The target is a carrier domain-containing protein from Candidatus Paceibacterota.

Target sequence: MTAAAAILAQVSNTIAEITGNDIEEVVAEALFEDDLGMSELELEKVIRTLNKKLGINLQLETVLSEGIEDVGALAQMVAEETELG

Starting minibinder sequence: PPELSDEEIARIIIKYQQPAKKAKSIEDLIRAIIDLRKAGVPEKELRVAASVFLEALLEKLKEENN

A model of the two together, with the target as the first chain:
Amino acid sequence: MTAAAAILAQVSNTIAEITGNDIEEVVAEALFEDDLGMSELELEKVIRTLNKKLGINLQLETVLSEGIEDVGALAQMVAEETELG
Amino acid sequence: PPELSDEEIARIIIKYQQPAKKAKSIEDLIRAIIDLRKAGVPEKELRVAASVFLEALLEKLKEENN
């Protein structure tokens, strides 16, 4: 089991928990706003939750400035952050 | 068959997380995996499922061994 897959599962679970979407809808290519109806406030909460669970320090501003718009892209950024930690 | 992608593995992790919470012992884990194999679940999926069951069980054992 790869670390990337485990992180994608964690990000997907966290998004589903916070937004109330069915986990089957939270796929890697799902767009935060258009597909999942996620607000910026919900995205911030997802980021804070992931920071706590994984011991990392992602900033909402960084996520937005990097153009992270889907579940898979966020998971990739999270994976990179865990490597730096 | 080709290797599972990270997304495919993630879906399997998600699929087995709730069933894995029900396992209380290594015996439960072994029985669950045997039952899945009998049901025709491919070996690649069984390997991921076993990892999910094991991680859940180890977390429970850490919490219980105070």

All structures and binding changes here are computed predictions rather than measurements.

Problem: The starting design is the first reference, and its I14 rests against target A9 and I23. Is the I14T variant expected to keep, gain or lose binding?

Solution: It is likely to lose a great deal, and no reliable complex emerges. Threonine is probably too small and polar for this hydrophobic patch. The reference stands.

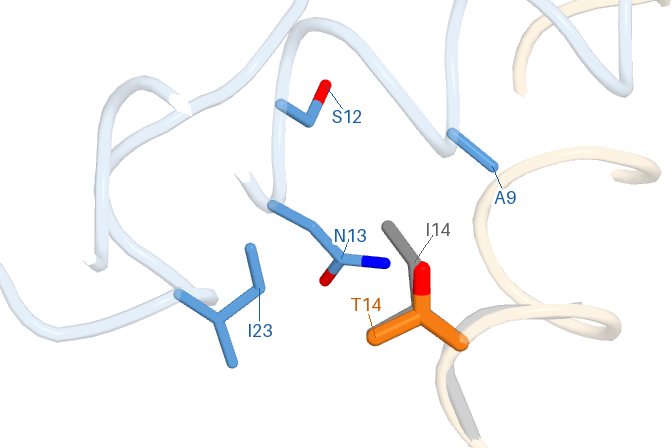
I14T near target A9 and I23, with the old side chain gray, the new one orange and target residues blue. Throughout, dashed lines are the polar contacts of just the one model drawn; the description keeps to bonds found in a majority of the models.

Problem: Binder E7 touches target L8 and A28, hydrogen-bonds to the A28 backbone and lies near like-charged E29. Binder R11 bonds to the backbone of target I23 and V26. True or false: E7V with R11L weakens predicted binding.

Solution: True, severely. The variant cannot be placed with confidence and is dropped. Losing the side chains that hydrogen-bond to the target backbone is a plausible cause.

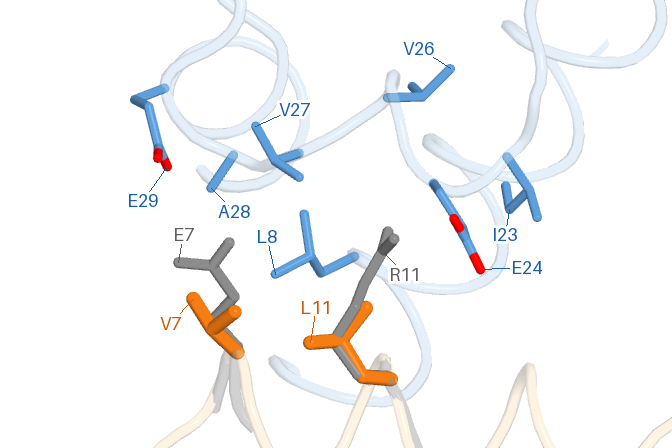
E7V and R11L near target L8, I23, V26 and A28.

Problem: Binder I13 lies against target M1, A5 and A9. Any predicted binding penalty from I13Y?

Solution: Yes, a large predicted penalty, with no trustworthy arrangement of the chains. Tyrosine may be too bulky for the close approach to these alanines. I13 stays.

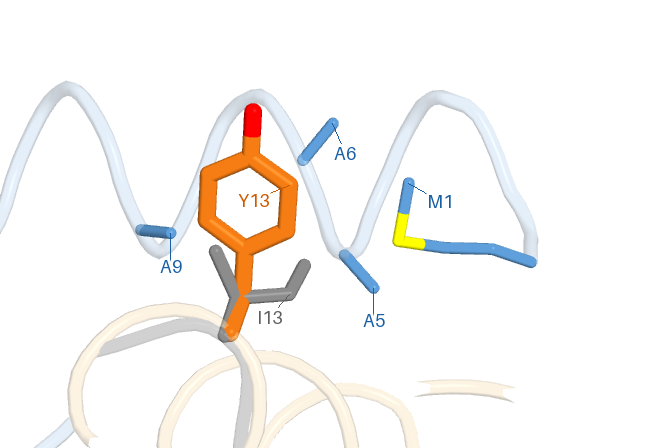
I13Y beside target M1, A5, A6 and A9.

Problem: Binder E7 meets target L8 and A28, and binder I14 meets target A9 and I23. Is a variant with E7Y and I14V expected to bind more tightly than the reference?

Solution: No; predicted binding is far weaker, and the placement is uncertain. A lost hydrogen bond or reduced hydrophobic contact could be responsible. Neither substitution is kept.

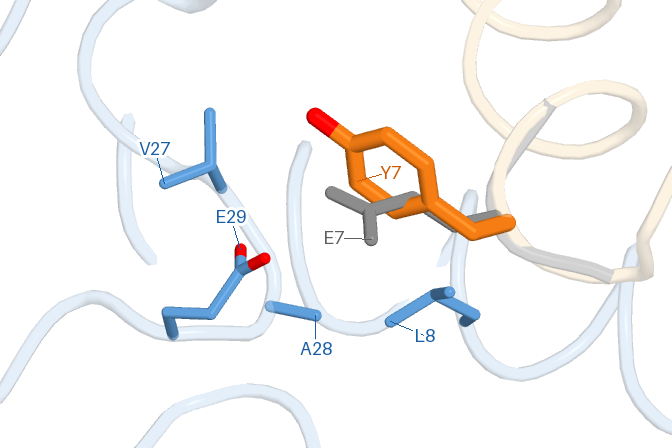
E7Y beside target L8, A28 and E29.

Problem: Would I14Q, replacing the binder isoleucine against target A9 and I23, be expected to raise or lower binding?

Solution: Lower it sharply, most likely, leaving no dependable complex. As with threonine, a polar group seems ill suited to this patch, so I14 remains.

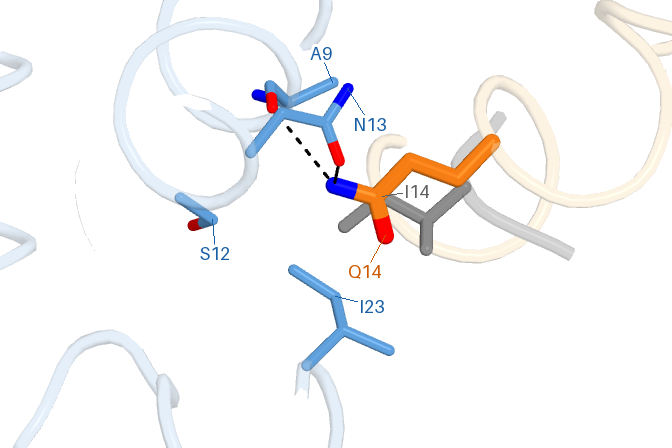
I14Q near target A9, S12, N13 and I23.

Problem: Binder E7 and R11 hydrogen-bond to the target backbone, and binder Q17 to target N13. With E7F, R11F and Q17M, is the binder expected to hold on as well as before?

Solution: No, it is predicted to hold far less well, with no convincing placement. These hydrophobic side chains presumably cannot make up for the hydrogen bonds. All are discarded.

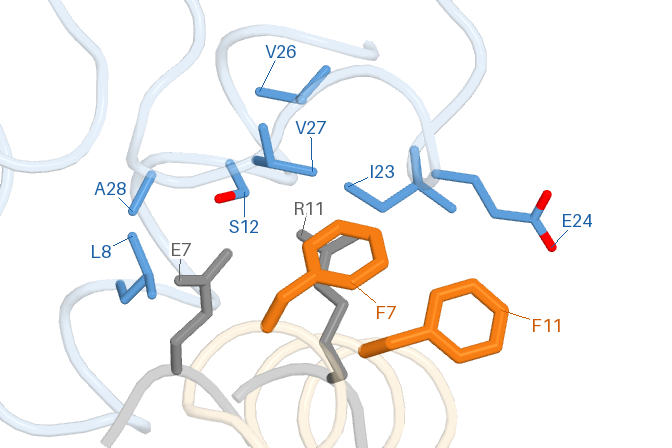
E7F and R11F near target L8, I23, V26 and A28.

Problem: Binder L36 in helix 2, and K44 and E45 in helix 3, make no consistent target contact. Is a variant with L36M, K44A and E45D expected to keep, gain or lose binding?

Solution: It is predicted to gain binding, and it becomes the reference. The binder shifts: its A44 meets target M1 and A3, while its D45 touches target A3, A5 and A6 and hydrogen-bonds to the A5 and A6 backbone. Binder M36 stays out of contact.

Binder Q17 gains a hydrogen bond to target Q10, K21 a salt bridge to target E17, and V48 contact with target A3. Binder D6 releases target T2, and I13 leaves target M1 and A5. Aspartate plausibly caps the exposed amides at the start of the target helix, though no substitution is tested alone.

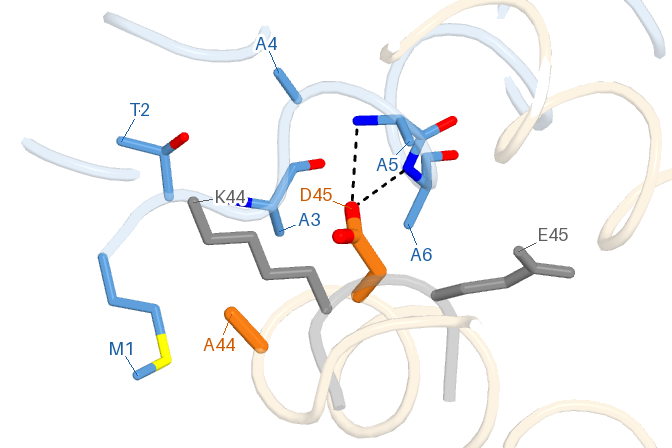
E45D and K44A near target M1, A3, A5 and A6.

Problem: Binder E7 now touches target L8 and remains near target E29. True or false: E7M weakens predicted binding.

Solution: True, so E7 stays. Methionine still touches target L8, but binder Q17 loses its bond to target N13. Relieving charge repulsion apparently does not compensate for a subtly altered fit.

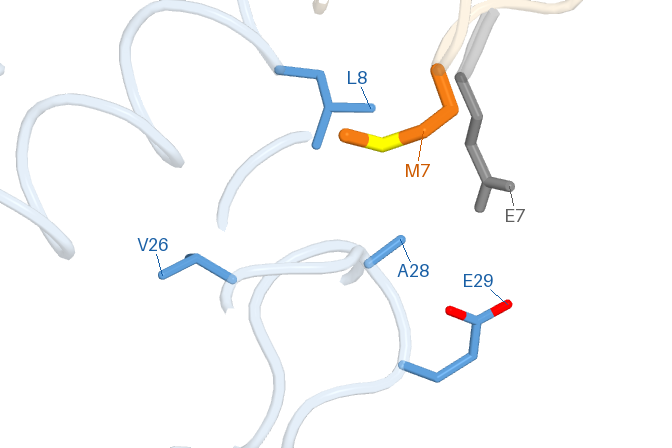
E7M near target L8, A28 and E29.

Problem: Binder D6 touches target A5, while binder A56 has no regular partner. Any computed binding penalty from D6V with A56G?

Solution: None is predicted, and no bonus either, so the reference stands. Binder V6 covers target A4 and A5, and binder I13 regains target A5. Glycine makes no contact but may offset this packing by destabilizing binder helix 3.

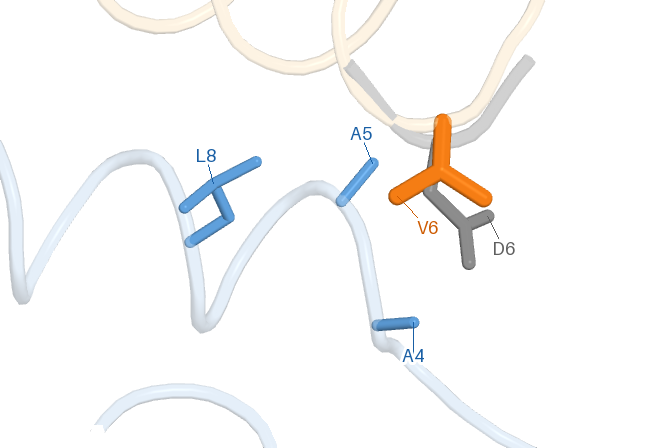
D6V beside target A4, A5 and L8.

Problem: In this reference, binder R11 only grazes target E24 and V27. Is the R11F variant predicted to bind more tightly?

Solution: No; modelled binding is weaker, and R11 is retained. Phenylalanine finds no lasting partner, binder E7 leaves target L8, and binder Q17 loses its bond to target N13. Arginine probably suits the nearby acidic side chain and backbone carbonyls better.

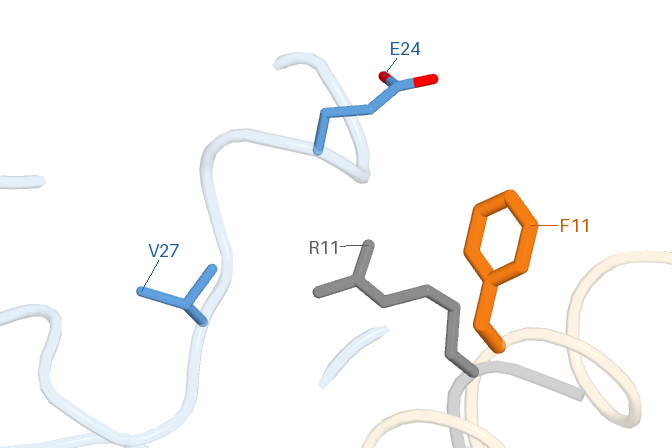
R11F near target E24 and V27.

Problem: Binder I13 touches target A6 and A9, binder D45 bonds to the target A5 and A6 backbone, and binder E59 has no stable contact. Would I13M, D45E and E59L be expected to raise or lower binding?

Solution: Lower it greatly, most likely, so none is kept. The binder shifts, with its M13 on target A5 and A6 and its E45 and L59 unengaged. Its links from Q17 to target Q10, K21 to target E17 and A44 to target A3 disappear. Losing the helix cap may contribute.

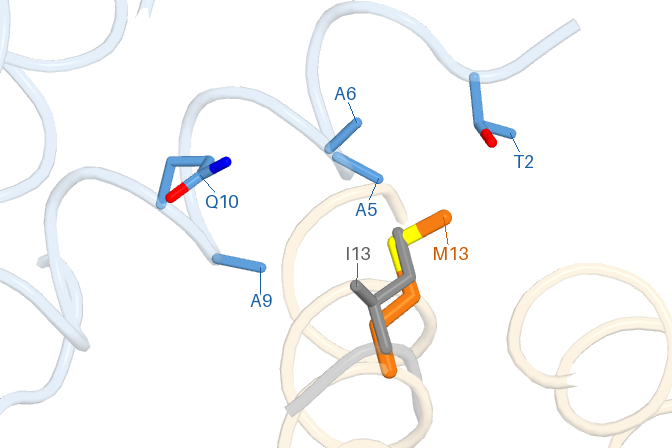
I13M near target A5, A6 and A9.

Problem: Binder P1 sits in a loop without steady target contact, and binder D6 touches target A5. With P1S and D6V, is the variant expected to hold on as well as before?

Solution: Yes, and it is predicted to hold better, becoming the reference. Binder S1 stays free, V6 covers target A4 and A5, and I13 regains target A5. Valine seems suited to these alanines, but D6V brings no gain alongside A56G, so the accompanying substitution appears to matter.

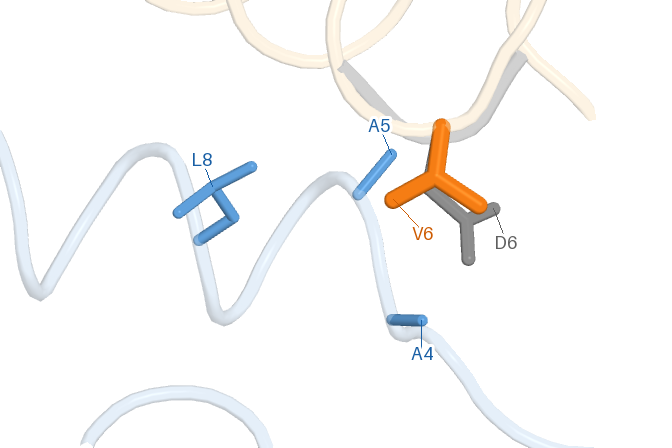
D6V near target A4, A5 and L8.

Problem: Binder V6 covers target A4 and A5, and binder E7 touches target L8 near E29. Is a variant with V6I and E7K expected to keep, gain or lose binding?

Solution: It is likely to lose heavily and is dropped. Lysine might be expected to attract target E29, but without a reliable complex, contacts cannot explain the result.

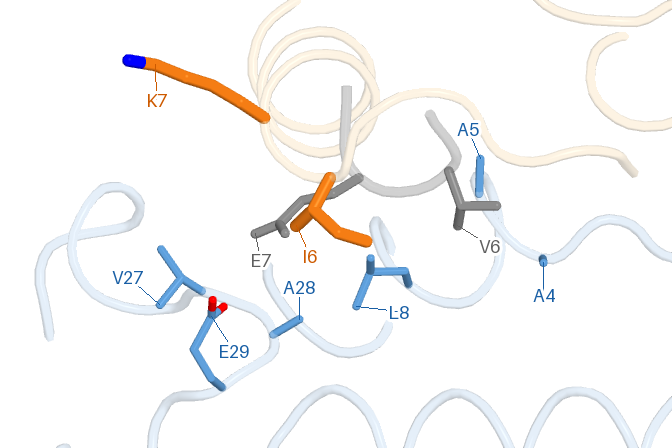
V6I and E7K near target A4, A5, L8 and E29.

Problem: Binder P19, in helix 1, has no persistent target contact. True or false: P19K is predicted to make a weaker binder.

Solution: False; predicted binding strengthens, and this variant is the new reference. K19 also lacks a partner, so contacts offer no explanation. Removing proline may steady the helix that carries much of the interface.

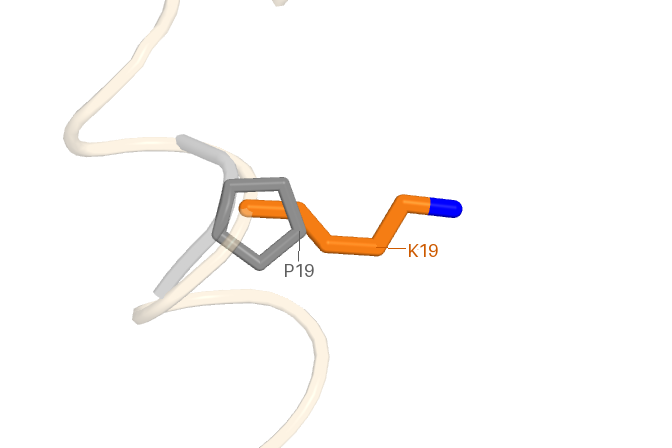
P19K, with no target residue close enough to draw.

Problem: Binder I9 touches target A5, and binder A10 nestles among target A5, L8 and A9. Any predicted binding penalty from I9S with A10M?

Solution: Yes, a large computed penalty, so neither is adopted. Binder S9 only brushes target A5, while M10 keeps alanine's partners. The reference's backbone bonds from binder E7 to target A28 and binder R11 to target I23 and V26 vanish. Methionine may wedge the helices apart, though serine could contribute.

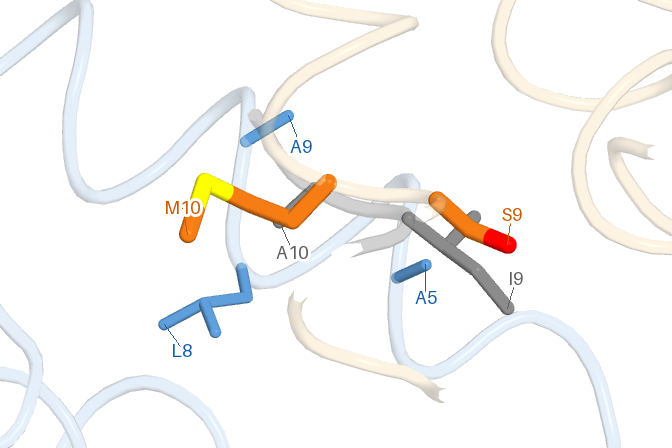
A10M and I9S beside target A5, L8 and A9.

Problem: Binder I9 rests on target A5, while binder L58 makes no regular contact. Is a variant with I9A and L58A expected to bind more tightly?

Solution: No, predicted binding is essentially unchanged, and the reference stands. Binder A9 scarcely reaches target A5, A58 stays free, and binder E7 loses its bond to target A28. A large side chain at binder position 9 seems dispensable.

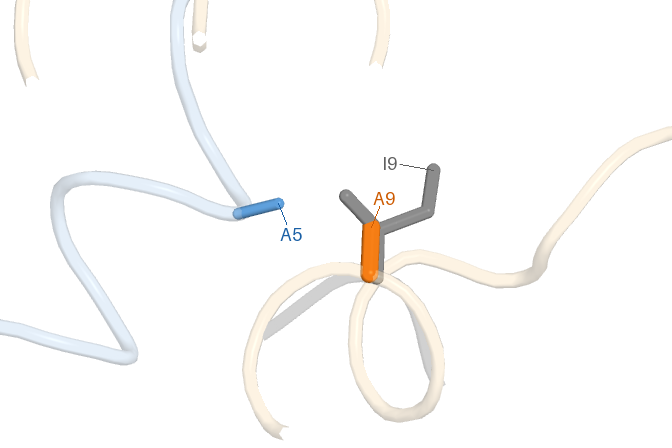
I9A beside target A5.

Problem: Binder A44 touches target A3, and binder D45 engages target A3, A5 and A6. Would the reversions A44K and D45E be expected to raise or lower binding?

Solution: Lower it, most likely, so both are rejected. Binder K44 touches target T2, while E45 touches target A3 and A5 and bonds to the backbone of A4, A5 and A6. Since hydrogen bonding survives, the shorter pair may simply fit more snugly.

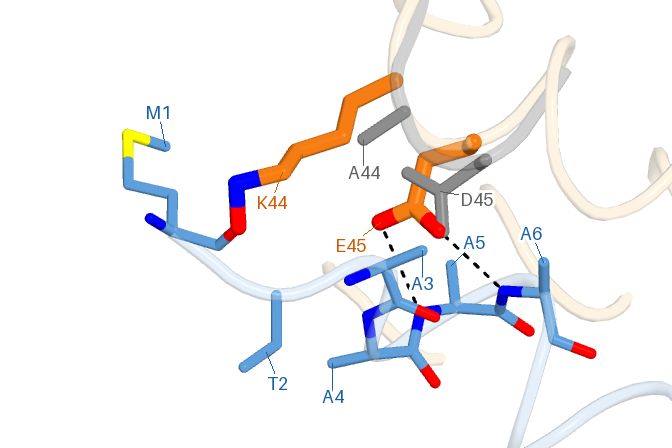
D45E and A44K near target T2, A3, A4, A5 and A6.

The best design carries P1S, D6V, P19K, L36M, K44A and E45D, and is predicted to bind far better than the start.

Final sequence: SPELSVEEIARIIIKYQQKAKKAKSIEDLIRAIIDMRKAGVPEADLRVAASVFLEALLEKLKEENN

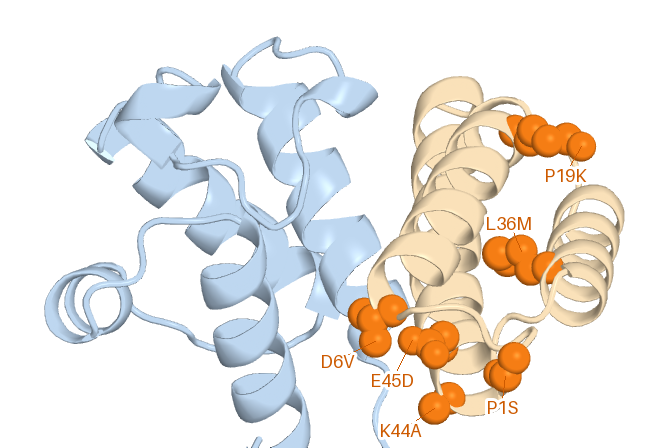
The final complex, with the target pale blue, the binder pale orange and side chains that differ from the start as orange spheres.

The predictions favor compact hydrophobic side chains against the target's alanine-rich first helix: binder V6, A10, I13 and I14 from helix 1, with A44 and V48 from helix 3. Around them, they favor hydrogen bonds to the target backbone, from binder D45 to target A5 and A6, E7 to target A28, and R11 to target I23 and V26. Binder Q17 adds bonds to target Q10 and N13, while binder K21 and E59 form salt bridges with target E17 and K52, respectively.

They also favor replacing the proline in binder helix 1. They disfavor polar residues at binder position 14, hydrophobic replacements at 7 or 11, the longer pair at 44 and 45, and extra bulk at 13 and probably 10.